The target is the addiction module toxin RelE from Sphingomonas.

Target sequence: MSRIDWTVPALEDLRAIDRWLHKNATPDVAVSIITRIRARARFLEDFPHGGRPHRDGLRILRVIGTSYLIRYRIVADAVQVLRVHHEREDWFVEP

Starting antibody Fv, numbered sequentially along each chain: VH: QVQLQQSGAELVKPGASVKLSCKASGYDLEFDIMYWVKQRPGQGLEWIGEIIPGNGVTNFNEKFKSKATLTVDKSSSTAYMQLSSLTSEDSAVYYCTRVGAGLYWGQGTLVTVSA VL: DIQMTQSPASLSVSVGETVTITCRASENIHDELAWYQQKQGKSPQLLVYAAKYLADGVPSRFSGSGSGTQYSLKINSLQSEDFGSYYCQHFYDYPFTFGGGTKLEIK

This is the structural model for those sequences.
Amino acid sequence: MSRIDWTVPALEDLRAIDRWLHKNATPDVAVSIITRIRARARFLEDFPHGGRPHRDGLRILRVIGTSYLIRYRIVADAVQVLRVHHEREDWFVEP
Amino acid sequence: QVQLQQSGAELVKPGASVKLSCKASGYDLEFDIMYWVKQRPGQGLEWIGEIIPGNGVTNFNEKFKSKATLTVDKSSSTAYMQLSSLTSEDSAVYYCTRVGAGLYWGQGTLVTVSA
Amino acid sequence: DIQMTQSPASLSVSVGETVTITCRASENIHDELAWYQQKQGKSPQLLVYAAKYLADGVPSRFSGSGSGTQYSLKINSLQSEDFGSYYCQHFYDYPFTFGGGTKLEIK
Repeated sequence: MSRIDWTVPALEDLRAIDRWLHKNATPDVAVSIITRIRARARFLEDFPHGGRPHRDGLRILRVIGTSYLIRYRIVADAVQVLRVHHEREDWFVEP
Repeated sequence: QVQLQQSGAELVKPGASVKLSCKASGYDLEFDIMYWVKQRPGQGLEWIGEIIPGNGVTNFNEKFKSKATLTVDKSSSTAYMQLSSLTSEDSAVYYCTRVGAGLYWGQGTLVTVSA
Repeated sequence: DIQMTQSPASLSVSVGETVTITCRASENIHDELAWYQQKQGKSPQLLVYAAKYLADGVPSRFSGSGSGTQYSLKINSLQSEDFGSYYCQHFYDYPFTFGGGTKLEIK
């Protein structure tokens, strides 16, 4: 079982997603999406290879039931969640 | 250590309802998503649906949408599934599990519908 | 709904043999597939996640492979404790359907 480390950029991504969903959808949708993102990240505690390989040793995990992706890497005893972004936002952002 | 403890076996009559429970321990249910699975003898496994404890929002396999009702009591970390209008087709073992690959499964609850 | 077609439905084999079980999805599931083993009277237990990664504690004689719509579980050098039922399940899109199962009997 791996520890989940959220980077500051990843936590800021969650807050931005939450604000966007409250403004452009409903509170129920916002709660649902954020919960799925957090639960999906916790899935990596037991299944660190659950995401597909990406360049530079990174991995990408699809958040089931949403259009969001988690970008992460596996380091020693931890999974580092680097970014969370919408699948149509395929920008590379340095952590 | 995560554990999912399900309620005991049920013997019920056709037309009745039954409410099954799944208590989570070693894990905060509020920050996870639970789903339920049906297994009839000789018919394999069927995904019933899931619930998000934070707001009670559910997503169902259409086959079970009118049969099953999912709820959560966050204070007791317990998820519930109520099955209504029971028929012999509802006789099965029912499992609760975490969303995703299902590393943590409850031990199952046998429901027997008998006249 | 994405349908999972699992084969064979049953298989009778001897200890030491190599077994392959397959699942075909009705559409691309992008490796979002798990394999389970279920012993009689027990809950299913995860063997493989993300099509090819072994869950913790699973013996290395088990392996998963495949991509797209075609996936396989292989058991090398079958042991007596490996008999039981095996299921695949996809997690790509709702509902998360299972394959029909494979009953593995030791000859």

All structures and outcomes here come from computer prediction, not from experiment.

## Mutant 1

We begin with VH L103A/VL Y53S. VH L103 rests against target D46 and F47, while VL Y53 touches target H49 and hydrogen-bonds to R59. With these mutations, the binder is predicted to track the starting design closely, so neither is kept.

The alanine retains F47, the serine only grazes H49, and VH R98 loses its salt bridge to target D46. These contacts appear dispensable.

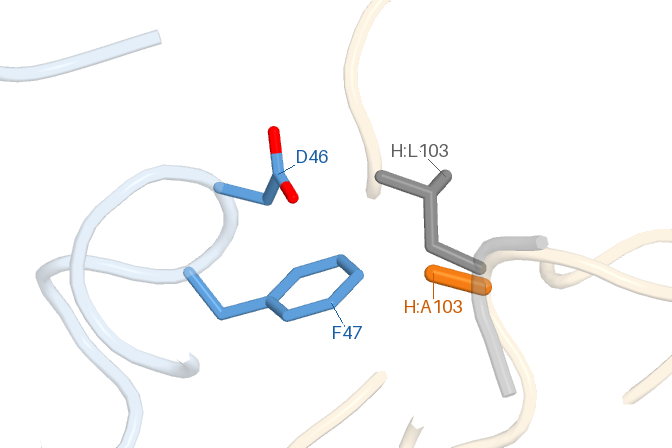
VH L103A beside target D46 and F47, with the old side chain gray, the new one orange and target residues blue. The close-ups each come from a single predicted structure, whose polar contacts are dashed; the description keeps to bonds found in a majority of the models.

## Mutant 2

Next is VH I52V/VL Y53S. VH I52 lies against target S32, T35 and R36, and VL Y53 again starts on H49 and R59. Predicted affinity is lower than that of the starting design, which stays.

Valine, one carbon shorter, reaches only T35, and the serine again grazes H49. Since VL Y53S was tolerated in mutant 1, reduced packing at VH 52 is the likelier cause.

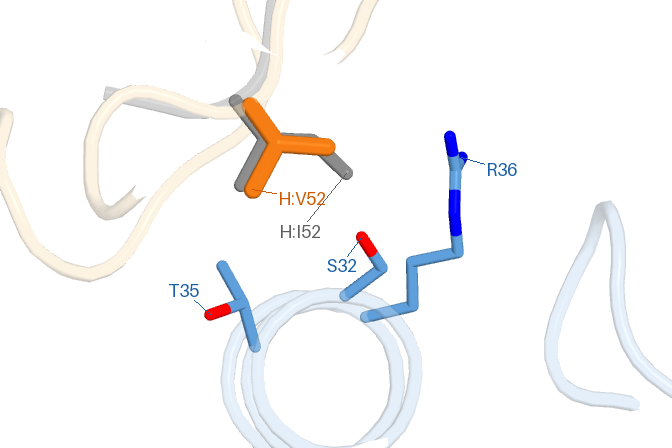
VH I52V with target S32, T35 and R36.

## Mutant 3

VH V99D replaces a CDR-H3 valine that has no steady target contact. The mutant is expected to bind more strongly and becomes the best design so far.

The aspartate only brushes target A39, and the salt bridge from VH R98 to target D46 disappears. A negative charge may suit this arginine-rich surface, but no direct contact explains the gain.

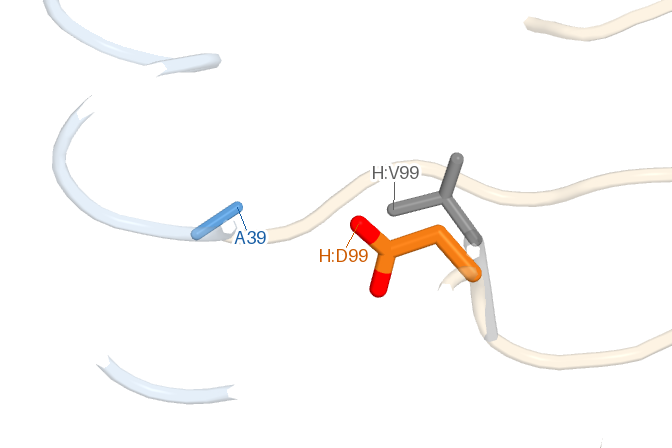
VH V99D near target A39.

## Mutant 4

The binder is changed by VH L103G/VL H30E. The leucine contacts target D46 and F47; the histidine touches nothing consistently. Modelled binding improves, and both mutations are carried forward.

The glycine hardly meets F47 and the glutamate has no steady partner, but VH A101 now packs against target F43. Removing the leucine may let CDR-H3 settle differently, although either mutation could be responsible.

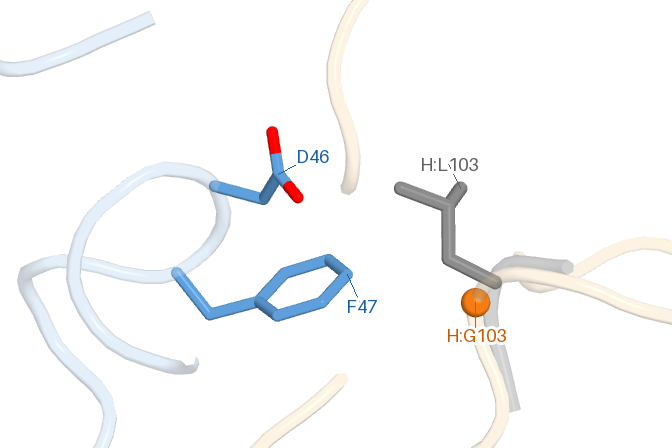
VH L103G with target D46 and F47.

## Mutant 5

In VH G54A/VL F96L, the glycine starts without a steady contact and the phenylalanine sits against target I64. With this pair, the binder is predicted to outbind the best design so far, and it takes over.

The alanine skims target V31 and T35, and the leucine only skims I64. VL Y94 gains packing against target R36, so the benefit may come through a neighbor.

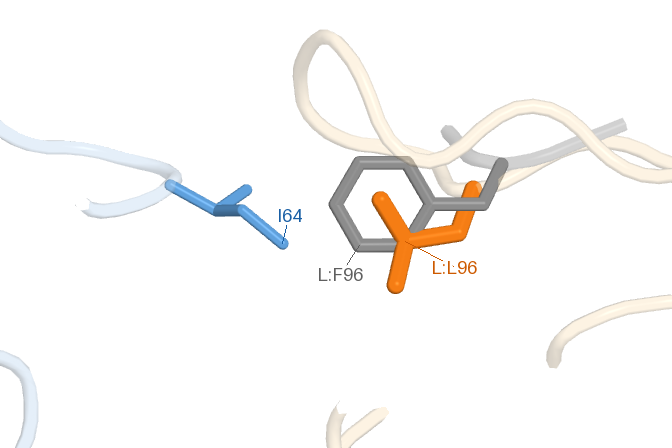
VL F96L next to target I64.

## Mutant 6

Consider VH I52Q/N55Y. The isoleucine covers target S32, T35 and R36. The asparagine touches target V31 and hydrogen-bonds to S32 and the backbone of D28. Computed affinity is far lower, and the pair is dropped.

Glutamine hydrogen-bonds to S32 and contacts R36 but loses T35. Tyrosine keeps only V31. The asparagine's small amide probably fits this helix in a way the ring cannot, and a restored salt bridge from VH R98 to target D46 does not compensate.

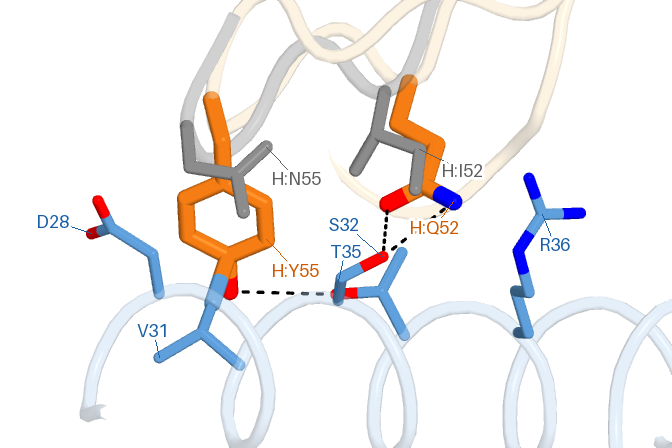
VH I52Q/N55Y with target D28, V31, S32, T35 and R36.

## Mutant 7

VH G100S adds a small polar side chain where glycine just grazes target R40. Expected binding is on par with the best design so far, which stands.

The serine lightly touches target R40, F43 and I64. There seems to be room for it, but it forms no firm interaction.

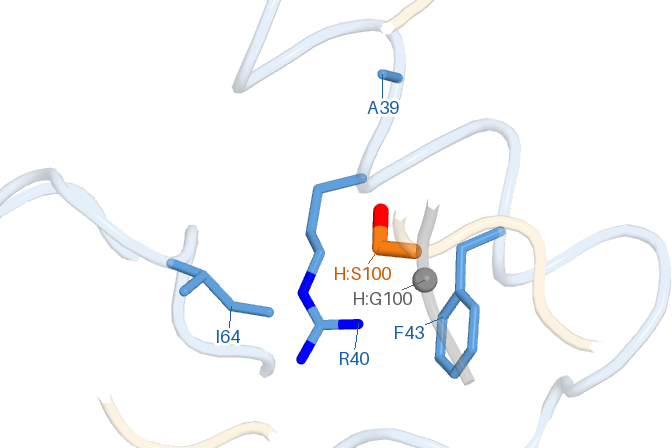
VH G100S among target A39, R40, F43 and I64.

## Mutant 8

Here the binder receives VH I52V and VL Y49L/Y53W/Y94R. VH I52 contacts target S32, T35 and R36. VL Y49 lies on target F47, H49 and G50 and hydrogen-bonds to the H49 backbone, while VL Y53 touches H49. VL Y94 hydrogen-bonds to target R36 and packs against it, I64 and G65. Predicted binding is severely impaired, and nothing is kept.

The valine loses R36 and the leucine loses H49, though the tryptophan spans H49 and R59. The arginine bonds to the G65 backbone but brings positive charge close to R36. VL E30 gains salt bridges to target R52 and R62, while VL E32 and Y92 lose their bonds to R62. Charge repulsion and lost packing plausibly share the blame.

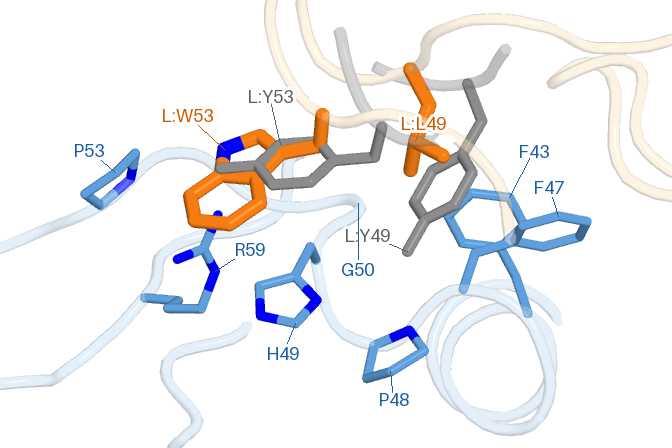
VL Y49L/Y53W with target residues including F47, H49, G50 and R59.

## Mutant 9

VH A54G/D99V restores two starting residues. The alanine brushes target V31 and T35, and the aspartate brushes A39. With these reversions, the binder is predicted to underperform the best design so far, so they are discarded.

Glycine grazes only V31, and valine has no steady contact. The result agrees with mutant 3, but such faint contacts explain little.

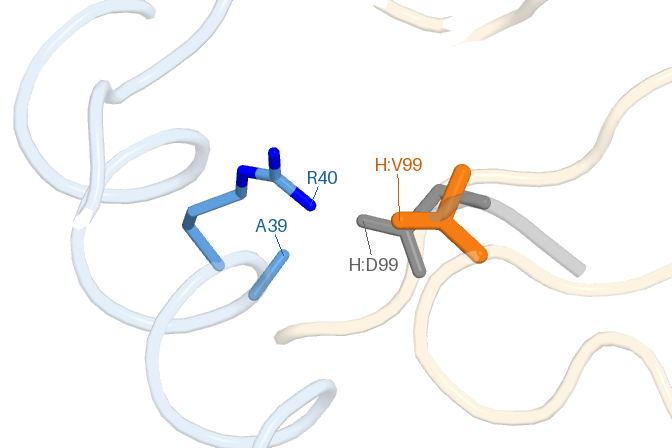
VH D99V near target A39 and R40.

## Mutant 10

VH I52S/Y104N alters the isoleucine on target S32, T35 and R36, and a tyrosine that packs against and hydrogen-bonds to target D46. Modelled affinity falls sharply, and the pair is set aside.

Serine scarcely reaches T35, and asparagine scarcely reaches D46. VH A54 now packs against T35, but VH N55 loses its bond to target D28 and VH D32 its salt bridge to target R42. Both shorter side chains probably leave gaps.

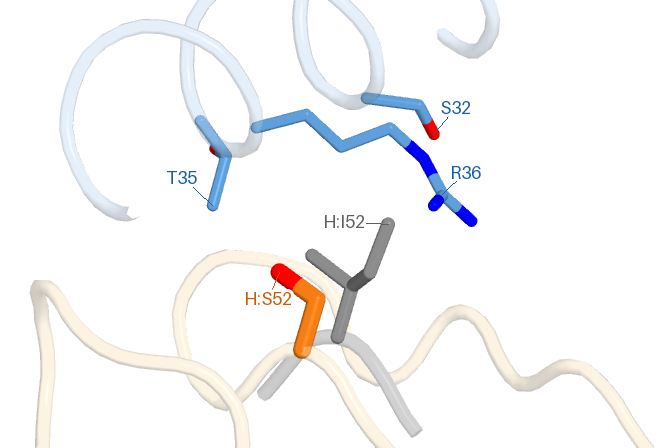
VH I52S facing target S32, T35 and R36.

## Mutant 11

In VL A50V/Y92M, the alanine lightly touches target H49 and G50. The tyrosine lies against target R62 and hydrogen-bonds to it through its own backbone. Binding is expected to be weaker, so neither mutation is adopted.

Valine packs against G50 and methionine preserves both R62 interactions, but VL Y94 stops packing against target R36. That loss may matter, or an aromatic ring may suit R62 better; the contacts do not settle it.

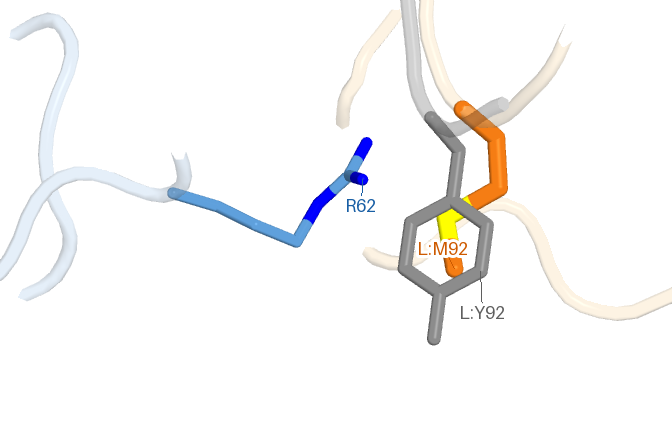
VL Y92M beside target R62.

## Mutant 12

The binder now takes VH I33Q/N55H/V57H and VL F91E. VH I33 contacts target R36 and A39, VH N55 bonds to target D28 and S32 and touches V31, and VH V57 rests on D28. VL F91 grazes target R40, R62 and I64. A large loss of binding is predicted, and all four are left behind.

The glutamine merely brushes A39, and the glutamate F43 and I64. VH H55 keeps only V31, while VH H57 contacts S32, which VH I52 loses. As in mutant 6, the hydrogen bonds from VH 55 vanish and VH R98 pairs with target D46. A disturbed hold on the helix is a likely cause.

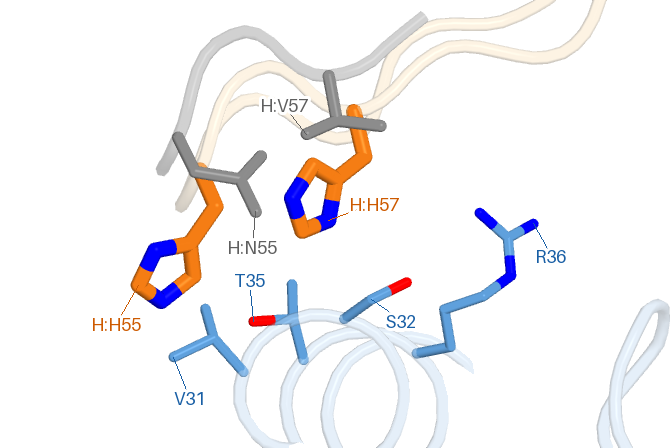
VH N55H/V57H with target V31, S32, T35 and R36, the old binder overlaid on the new pose.

## Mutant 13

VH G56S changes a CDR-H2 glycine with no steady target contact. With it, the binder is predicted to match the best design so far, which remains in place.

The serine finds no partner either, probably explaining its lack of effect.

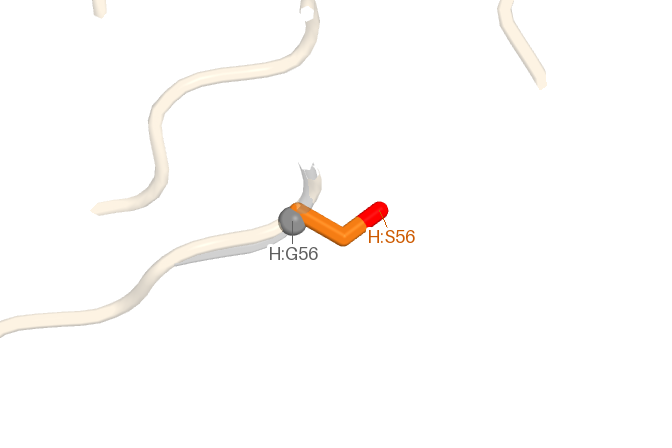
VH G56S, with no target residue near enough to draw.

## Mutant 14

VH G103S/VL F91Y alters a glycine grazing target F47 and a phenylalanine grazing target R40, R62 and I64. Computed affinity is about the same, and the pair is not retained.

Serine still skims F47, and tyrosine skims R40 and I64. VH A101 loses target F43, VL E32 its salt bridge to R40, and VL Y94 its packing on R36. These losses are tolerated, which cautions against blaming the last one for mutant 11.

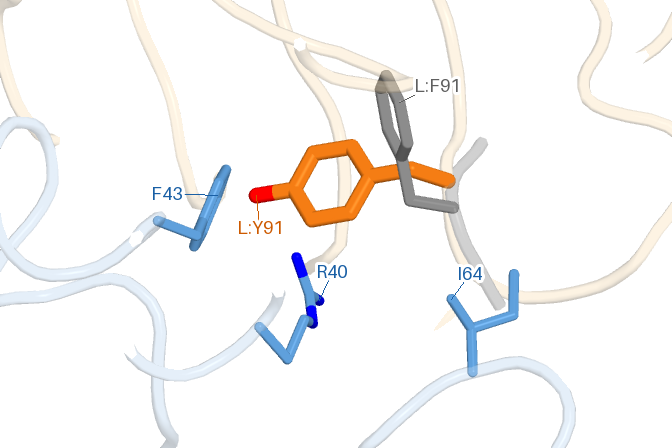
VL F91Y with target R40, F43 and I64.

## Mutant 15

In VH F31E/D99I/G100S/G102I, the phenylalanine starts with its backbone hydrogen-bonded to target R42. VH D99 brushes target A39, VH G100 brushes R40, and VH G102 has no steady contact. The mutant is expected to bind more strongly, and all four mutations are kept.

The glutamate forms a salt bridge with R42 as VH D32 loses its own, and the serine packs against R42. VH I99 reaches target I64, and VH I102 covers target F43 and F47. New hydrophobic packing probably helps offset the loss of VH A101 on F43 and of the hydrogen bond from VH Y104 to target D46. No single mutation can be credited, and VH G100S alone was neutral.

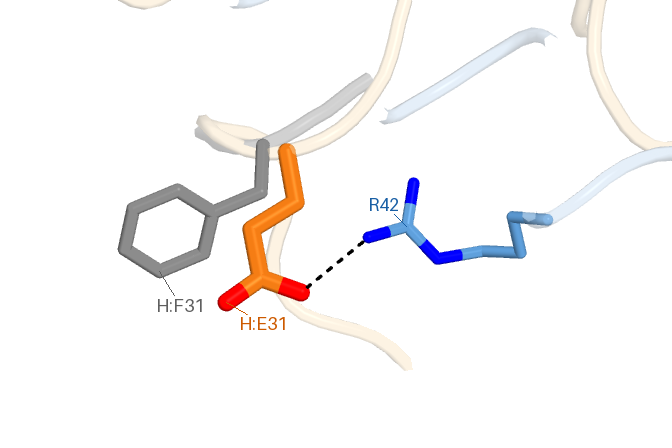
VH F31E beside target R42.

## What the target favors

Mutant 15 is the best design overall, with a confidently modelled interface and predicted binding far stronger than at the start. It carries VH F31E/G54A/V99I/G100S/G102I/L103G and VL H30E/F96L.

Final sequence: VH: QVQLQQSGAELVKPGASVKLSCKASGYDLEEDIMYWVKQRPGQGLEWIGEIIPANGVTNFNEKFKSKATLTVDKSSSTAYMQLSSLTSEDSAVYYCTRISAIGYWGQGTLVTVSA VL: DIQMTQSPASLSVSVGETVTITCRASENIEDELAWYQQKQGKSPQLLVYAAKYLADGVPSRFSGSGSGTQYSLKINSLQSEDFGSYYCQHFYDYPLTFGGGTKLEIK

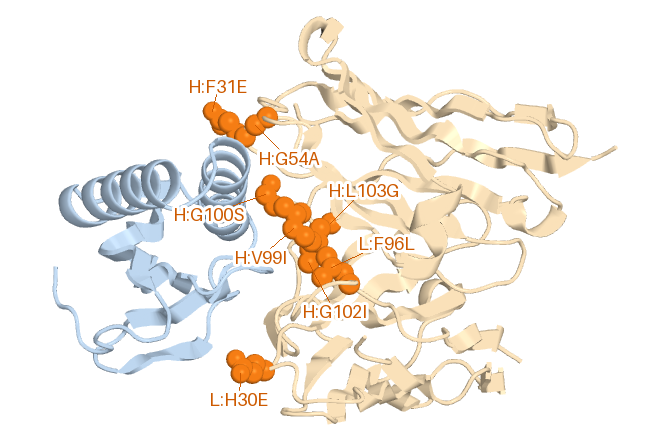
The final complex, with the target pale blue, the binder pale orange and side chains that differ from the start as orange spheres.

Along the target helix from D28 to R36, the predictions favor isoleucine at VH 52 for packing and asparagine at VH 55 for hydrogen bonding. Every mutant that replaces either fares worse, though always with other mutations present.

The target's arginines meet acidic partners in the best design: VH E31 at R42, VH E50 at R36, and VL E32 at R40 and R62. Tyrosines at VL 92 and 94 add packing and hydrogen bonds at R62 and R36, and VL Y49 covers the target's F47 to G50 loop.

The hydrophobic target residues F43, F47 and I64 appear to suit isoleucines at VH 102 and 99, although aspartate at 99 also outdoes valine. VH 103 can stay small, and the salt bridge from VH R98 to target D46 seems unnecessary.

The predictions argue against shorter or polar side chains at VH 52, rings at VH 55, and added positive charge beside target R36.